The target is a START-like domain-containing protein from Flammeovirga.

Target sequence: MARFKYISEFEFKAPLHKLYPYFITPNLLKDWFADKVTENAEQKIMSFVWGNEEKIGKIAVRRQNQHVKYVFEKEEDQKSAYLDFKFDFSELAQSTFVTVTDYSDMDDMDELKELWEEFFGRLHEIVGG

Starting minibinder sequence: RPPSLDDFDIEVYFKNGRRIYSFEDKATRTVYELDADGRLLAARGPADPEALAFLQRYVRERR

The two are predicted to dock like this:
């Protein structure tokens, strides 16, 4: 089964230290990304719920103001799906850029683009910018 | 044997309102870059016409 790595970049006027918590904190993630979010810090697991669907991800990377990566359970014979968020402040643009990589078996790229634009649209209204 | 999507590492970029596909053959490391219309933008490595035709069909069918 083929996997697709969707890659897109979003610009925010908010500084890194204001934006980054929205990608790692359950109470902030539920404001824009998922209906419910819970963390088991001891096991390094984050649970995301959309409607009746729950996705459980291992916290594979967490570097303050730079990077967070969630790796999800895989079927046999397949690479794990993952969500990767990288953060960079551009002095030239005076803006924070978030690069999302969404690696999954979703093959409708227009739908995926619209989904991420909707998610980040919500976040944009929350953090300003 | 016939080409399959499983033969490639697939990246899809959205840049300047354009969707760009990058297919890298896992065995040969040949990279094919295609736009949303299936036009070949670049190829790096030993291109295989059968693989390219397959990828162009794939991209065009999913417009």
């Amino acid at each position: 089964m083929a996997r697709f790595k969707y890659i897109s970049e979003f610009e925010f006027k908010a500084p890194l230290h204001k934006l980054y918590p929205y990608f790692i904190t359950p109470n902030l993630l539920k404001d824009w990304f998922a209906d419910k979010v819970t963390e088991n810090a001891e096991q390094k697991i984050m649970s995301f719920v959309w409607g009746n669907e729950e996705k459980i991800g291992k916290i594979a990377v967490r570097r303050q103001n730079q990077h967070v990566k969630y790796v999800f359970e895989k079927e046999e014979d397949q690479k794990s799906a993952y969500l990767d968020f990288k953060f960079d402040f551009s002095e030239l643009a005076q803006s924070t850029f978030v690069t999302v990589t969404d690696y999954s078996d979703m093959d409708d790229m227009d739908e995926l683009k619209e989904l991420w634009e909707e998610f980040f649209g919500r976040l944009h209204e929350i953090v300003g910018g | 044997r016939p080409p399959s999507l499983d033969d490639f590492d697939i990246e899809v970029y959205f840049k300047n309102g354009r969707r760009i596909y990058s297919f890298e053959d896992k065995a040969t490391r040949t990279v094919y870059e295609l736009d949303a219309d299936g036009r070949l933008l670049a190829a790096r490595g030993p291109a295989d016409p059968e693989a390219l035709a397959f990828l162009q069909r794939y991209v065009r069918e999913r417009r």

All structures and outcomes here are computed, and none comes from an experiment.

Q: What happens when the binder takes I10Q and Y58W together?

A: The pair ranks lower than the starting design, which remains the parent, the best design so far and the base for the next step. Neither version has a reliably modelled position on the target, so contacts cannot explain the loss.

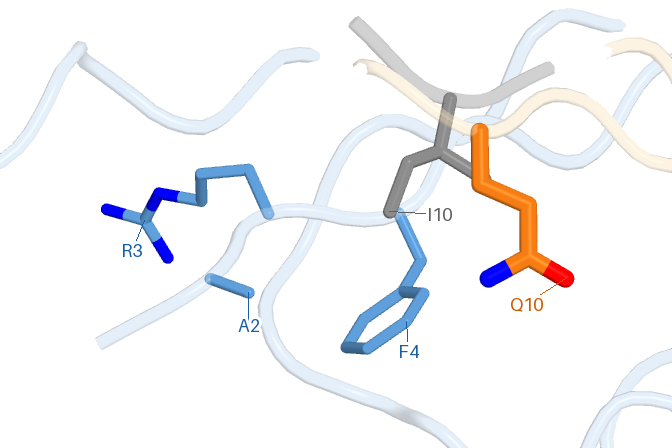
I10Q near target A2, R3 and F4, with the old side chain gray, the new one orange and target residues blue. Dashes in these pictures mark polar contacts in a single prediction; the description keeps to bonds found in a majority of the models.

Q: What does A43E do in the binder's fourth strand?

A: The ranking is essentially unchanged, and the swap is dropped. With or without the added charge, the binder finds no convincing placement.

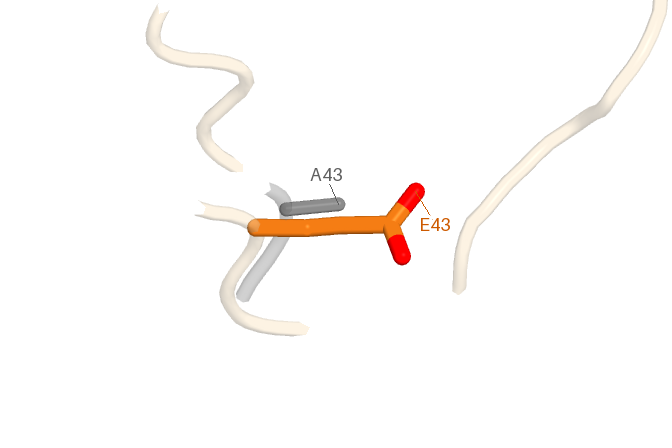
A43E, with no target residue close enough to be drawn.

Q: How does E11L fare in the first strand?

A: It is disfavored by the calculation. A hydrophobic side chain replaces an acid, but the complex stays too uncertain to suggest a reason.

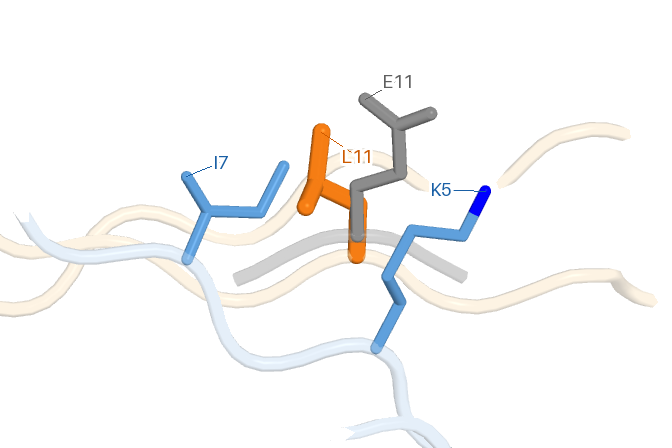
E11L beside target K5 and I7.

Q: What comes of combining D6M in a loop with R19Y in the second strand?

A: The result is a large predicted gain, and both swaps enter the parent. The binder now has a well-defined position. Its M6 rests against target M1 and A2. Its Y19 lies against target M109, D110 and K113, hydrogen bonding to the backbone of M109 and D110 and to the D110 side chain. Tyrosine's flat ring and polar tip plausibly suit this mixed surface, though this step alone cannot divide the credit between the swaps.

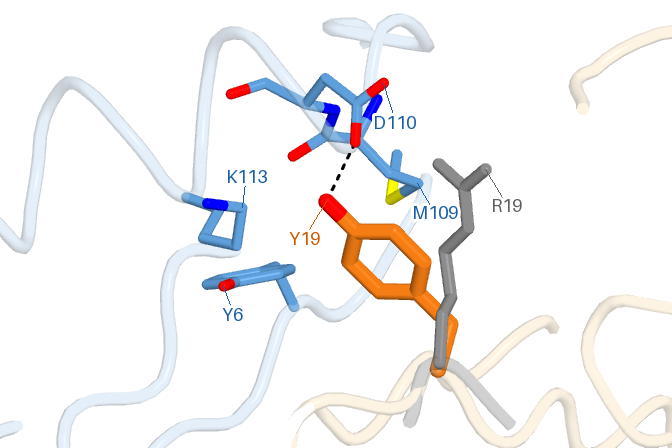
R19Y among target Y6, M109, D110 and K113.

Q: What is the effect of Y13T in the first strand?

A: Predicted affinity increases, and the swap is kept. Both side chains touch target I7, so the contacts offer no clear explanation. Threonine's preference for beta strands may help steady this segment.

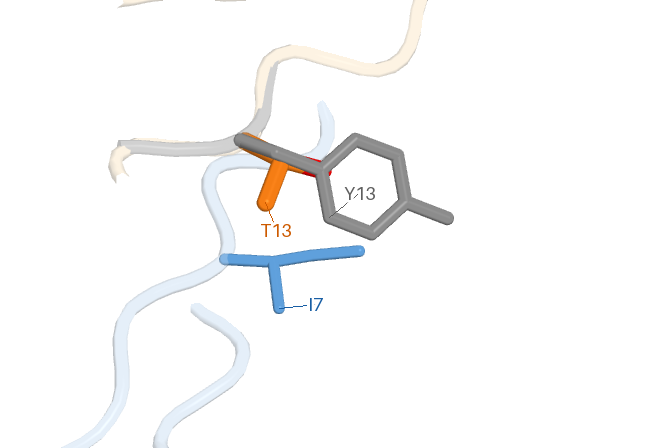
Y13T next to target I7.

Q: What if Y19R restores the original arginine?

A: The design ranks far lower, so Y19 stays. Arginine forms a salt bridge with target D110 but gives up the ring's packing and the hydrogen bonds to the target backbone. Binder L5 also loses target A2, and binder R62 loses its hydrogen bond and salt bridge to target D107. Because binder M6 is still present, this step shows that the tyrosine matters in its own right.

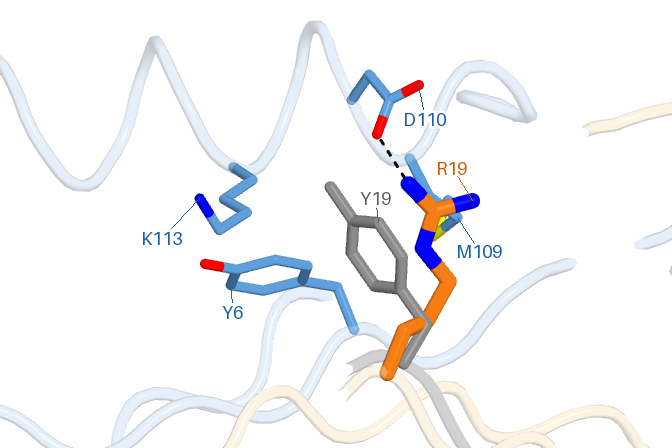
Y19R with target Y6, M109, D110 and K113.

Q: How does the first strand respond to V12S?

A: Predicted affinity decreases sharply. In the parent, V12 pairs through its backbone with target K5 and I7, as neighboring strands do in a sheet, and packs against target M109. With serine, the binder's placement becomes uncertain. Serine has the same backbone groups, so the likely cause is the loss of valine's hydrophobic shape and strand preference.

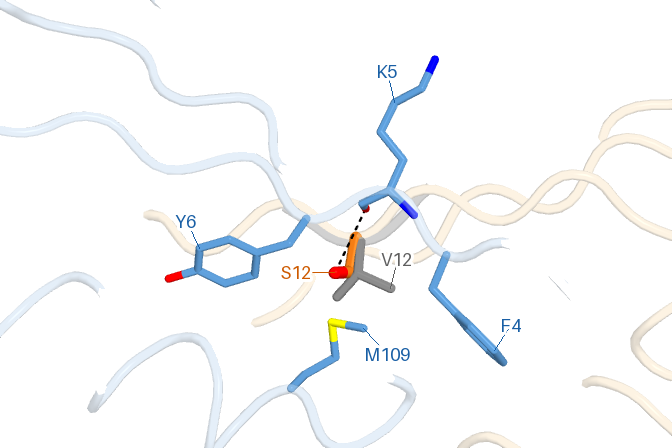
V12S near target F4, K5, Y6 and M109.

Q: What about D9P in the first strand with R62P in the helix?

A: The calculation strongly disfavors the pair. The parent's D9 only grazes target K79 at this stage, while its R62 makes a salt bridge with target D107 and a hydrogen bond to that residue's backbone. The variant has no dependable docked position. Proline lacks a backbone NH and can disrupt both strands and helices, so either swap could be responsible.

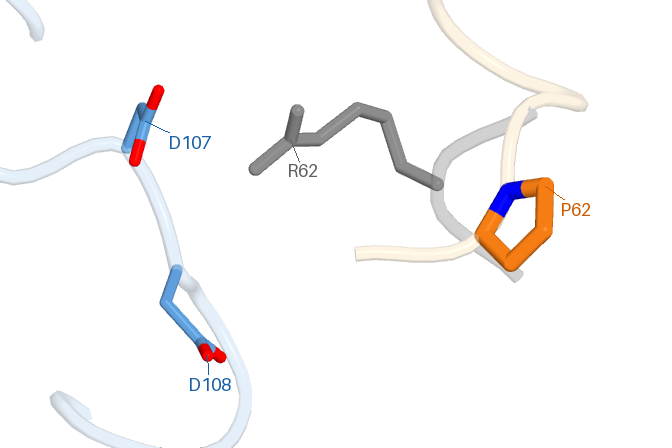
R62P near target D107 and D108, with the variant laid onto the parent's pose.

Q: Where does F14E, in the first strand, leave the design?

A: It ranks higher and becomes the parent. Glutamate keeps phenylalanine's packing against target Y6 and K113 and its backbone hydrogen bond with target I7, and it adds a hydrogen bond to target S8. That bond may explain the gain, perhaps helped by a negative charge near the target's K113.

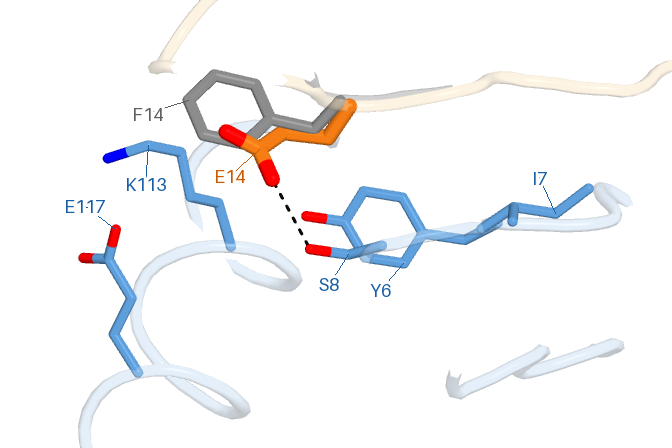
F14E among target Y6, I7, S8, K113 and E117.

Q: What follows from E14W together with the loop swap G17S?

A: A large predicted loss follows, and neither is kept. Tryptophan preserves the packing and backbone pairing but loses the hydrogen bond to target S8. Binder G17 only brushes target K113, and S17 makes no lasting contact. Binder T13 regains a contact with target I7 that the parent now lacks, without rescuing the design. The missing bond, tryptophan's bulk or the loss of a flexible loop glycine could each contribute.

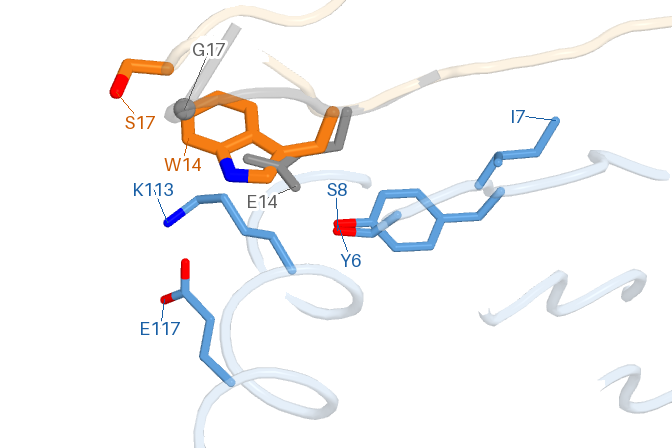
E14W and G17S with target Y6, I7, S8, K113 and E117.

Q: How do L5M in a loop and Y58L in the helix compare with the parent?

A: Together they rank lower. Methionine keeps leucine's contact with target A2 and also reaches target F4. However, binder Y58 lies against F4 in the parent, and L58 has no stable contact with the target. Losing that aromatic packing may outweigh the methionine's extra reach, though the two effects are not separated.

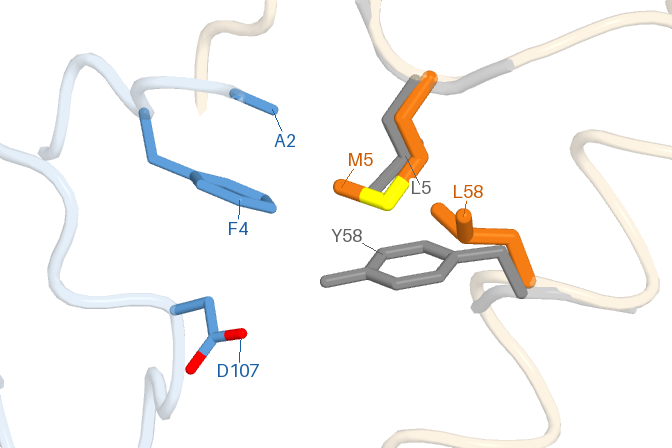
L5M and Y58L near target A2, F4 and D107.

Q: And L5Y on its own?

A: It is strongly disfavored by the calculation. Tyrosine touches target A2 just as leucine does, while binder Y21 loses its packing against target M109. The larger ring may shift the binder enough to loosen another part of the interface.

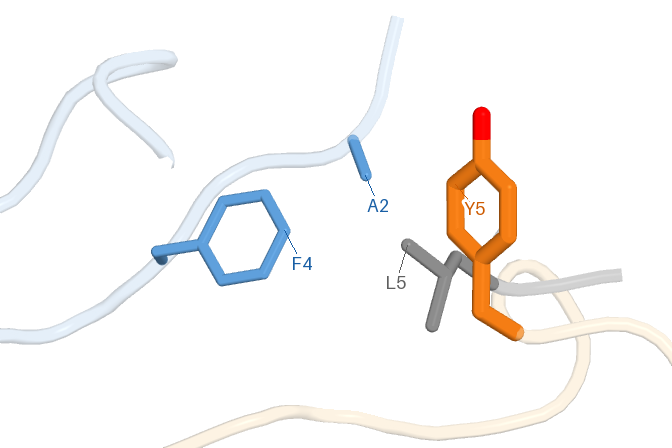
L5Y beside target A2 and F4.

Q: What results from pairing I10V in the first strand with Y58G?

A: Predicted affinity decreases. Valine retains isoleucine's packing against target F4 and its backbone hydrogen bond with target K5, but glycine gives up the helix's contact with F4. Binder L5 and V12 now touch F4, while binder D9 loses the salt bridge it makes with target K79 in the current parent. Removing binder Y58 is again a plausible cause, especially as glycine tends to weaken helices, but I10V may share the blame.

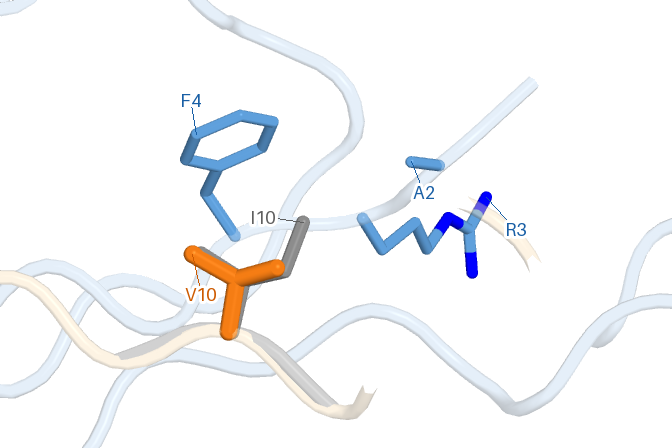
I10V near target A2, R3 and F4.

Q: What does the calculation make of I10L?

A: It gives a large predicted loss. The parent's I10 meets target F4 and pairs with target K5, whereas the leucine variant cannot be placed with confidence. The two side chains are isomers, which points to shape: isoleucine branches next to the backbone and favors strands more than leucine does.

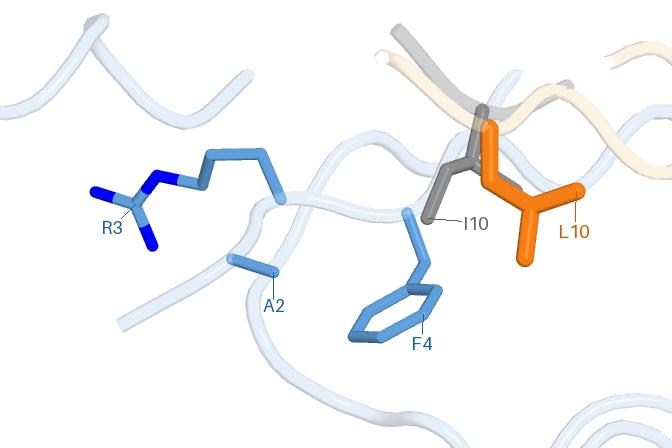
I10L with target A2, R3 and F4.

Q: How does V12Y turn out?

A: It ranks far below the parent. Valine's pairing with target K5 and I7 and its packing against target M109 give way to an ill-defined complex. Since small serine and large tyrosine both fare badly, this position seems to need a compact, hydrophobic strand former.

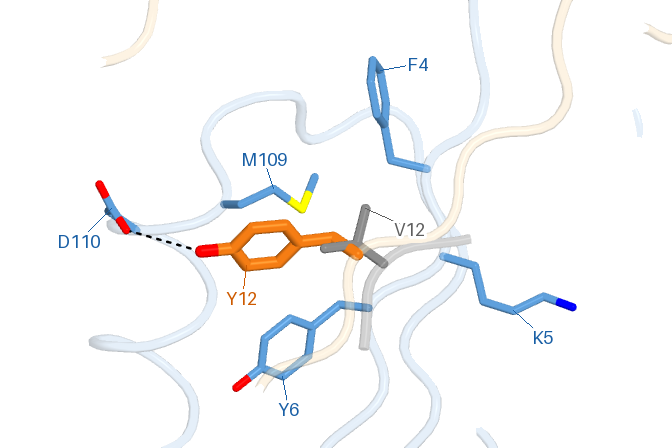
V12Y among target F4, K5, Y6, M109 and D110.

Q: What happens with I10K?

A: Predicted affinity decreases steeply, and the parent stands. Lysine keeps the contacts with target F4 and K5 and adds target A2. Binder V12, Y21 and F23 also come against F4, but binder R62 loses its salt bridge with target D107. Extra contacts need not mean a better interface: a charge beside F4 may be costly to bury, and lysine, like leucine, lacks isoleucine's branching next to the backbone.

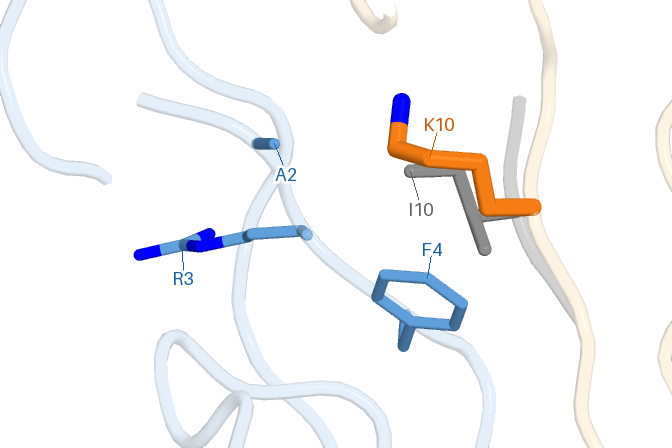
I10K beside target A2, R3 and F4.

Q: Which design ranks highest overall?

A: The one carrying D6M, Y13T, F14E and R19Y ranks far above the start and has a confidently predicted interface.

Its sequence: RPPSLMDFDIEVTEKNGRYIYSFEDKATRTVYELDADGRLLAARGPADPEALAFLQRYVRERR

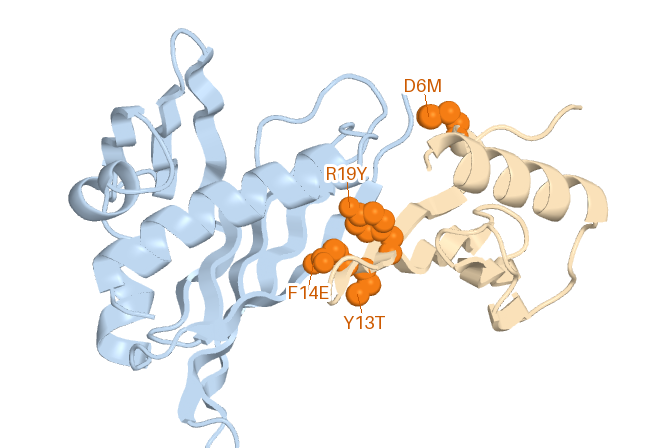
The final complex, with the target pale blue, the binder pale orange and side chains that differ from the start as orange spheres.

Q: What does this target want from a binder?

A: The predictions favor a binder strand that pairs with the target backbone at K5 and I7. Along it, the branched hydrophobic I10 and V12 meet target F4 and M109, respectively, and E14 adds a hydrogen bond to target S8. Threonine is preferred to tyrosine at binder position 13. On the next strand, Y19 supplies both a ring and hydrogen bonding for the target patch of M109, D110 and K113.

Around this core, binder L5 and M6 cover the start of the target chain, E11 lies against target K5 and I7, and the aromatic Y21 and Y58 meet target M109 and F4. Binder D9 and R62 form salt bridges with target K79 and D107. Most of these outer residues are not tested singly in the docked design, so their individual worth is less certain.

The predictions disfavor leucine or lysine at binder position 10, serine or tyrosine at 12, arginine at 19 and tyrosine at 5. Paired swaps suggest, less directly, avoiding prolines at 9 and 62, E14W with G17S, and removal of the ring at 58.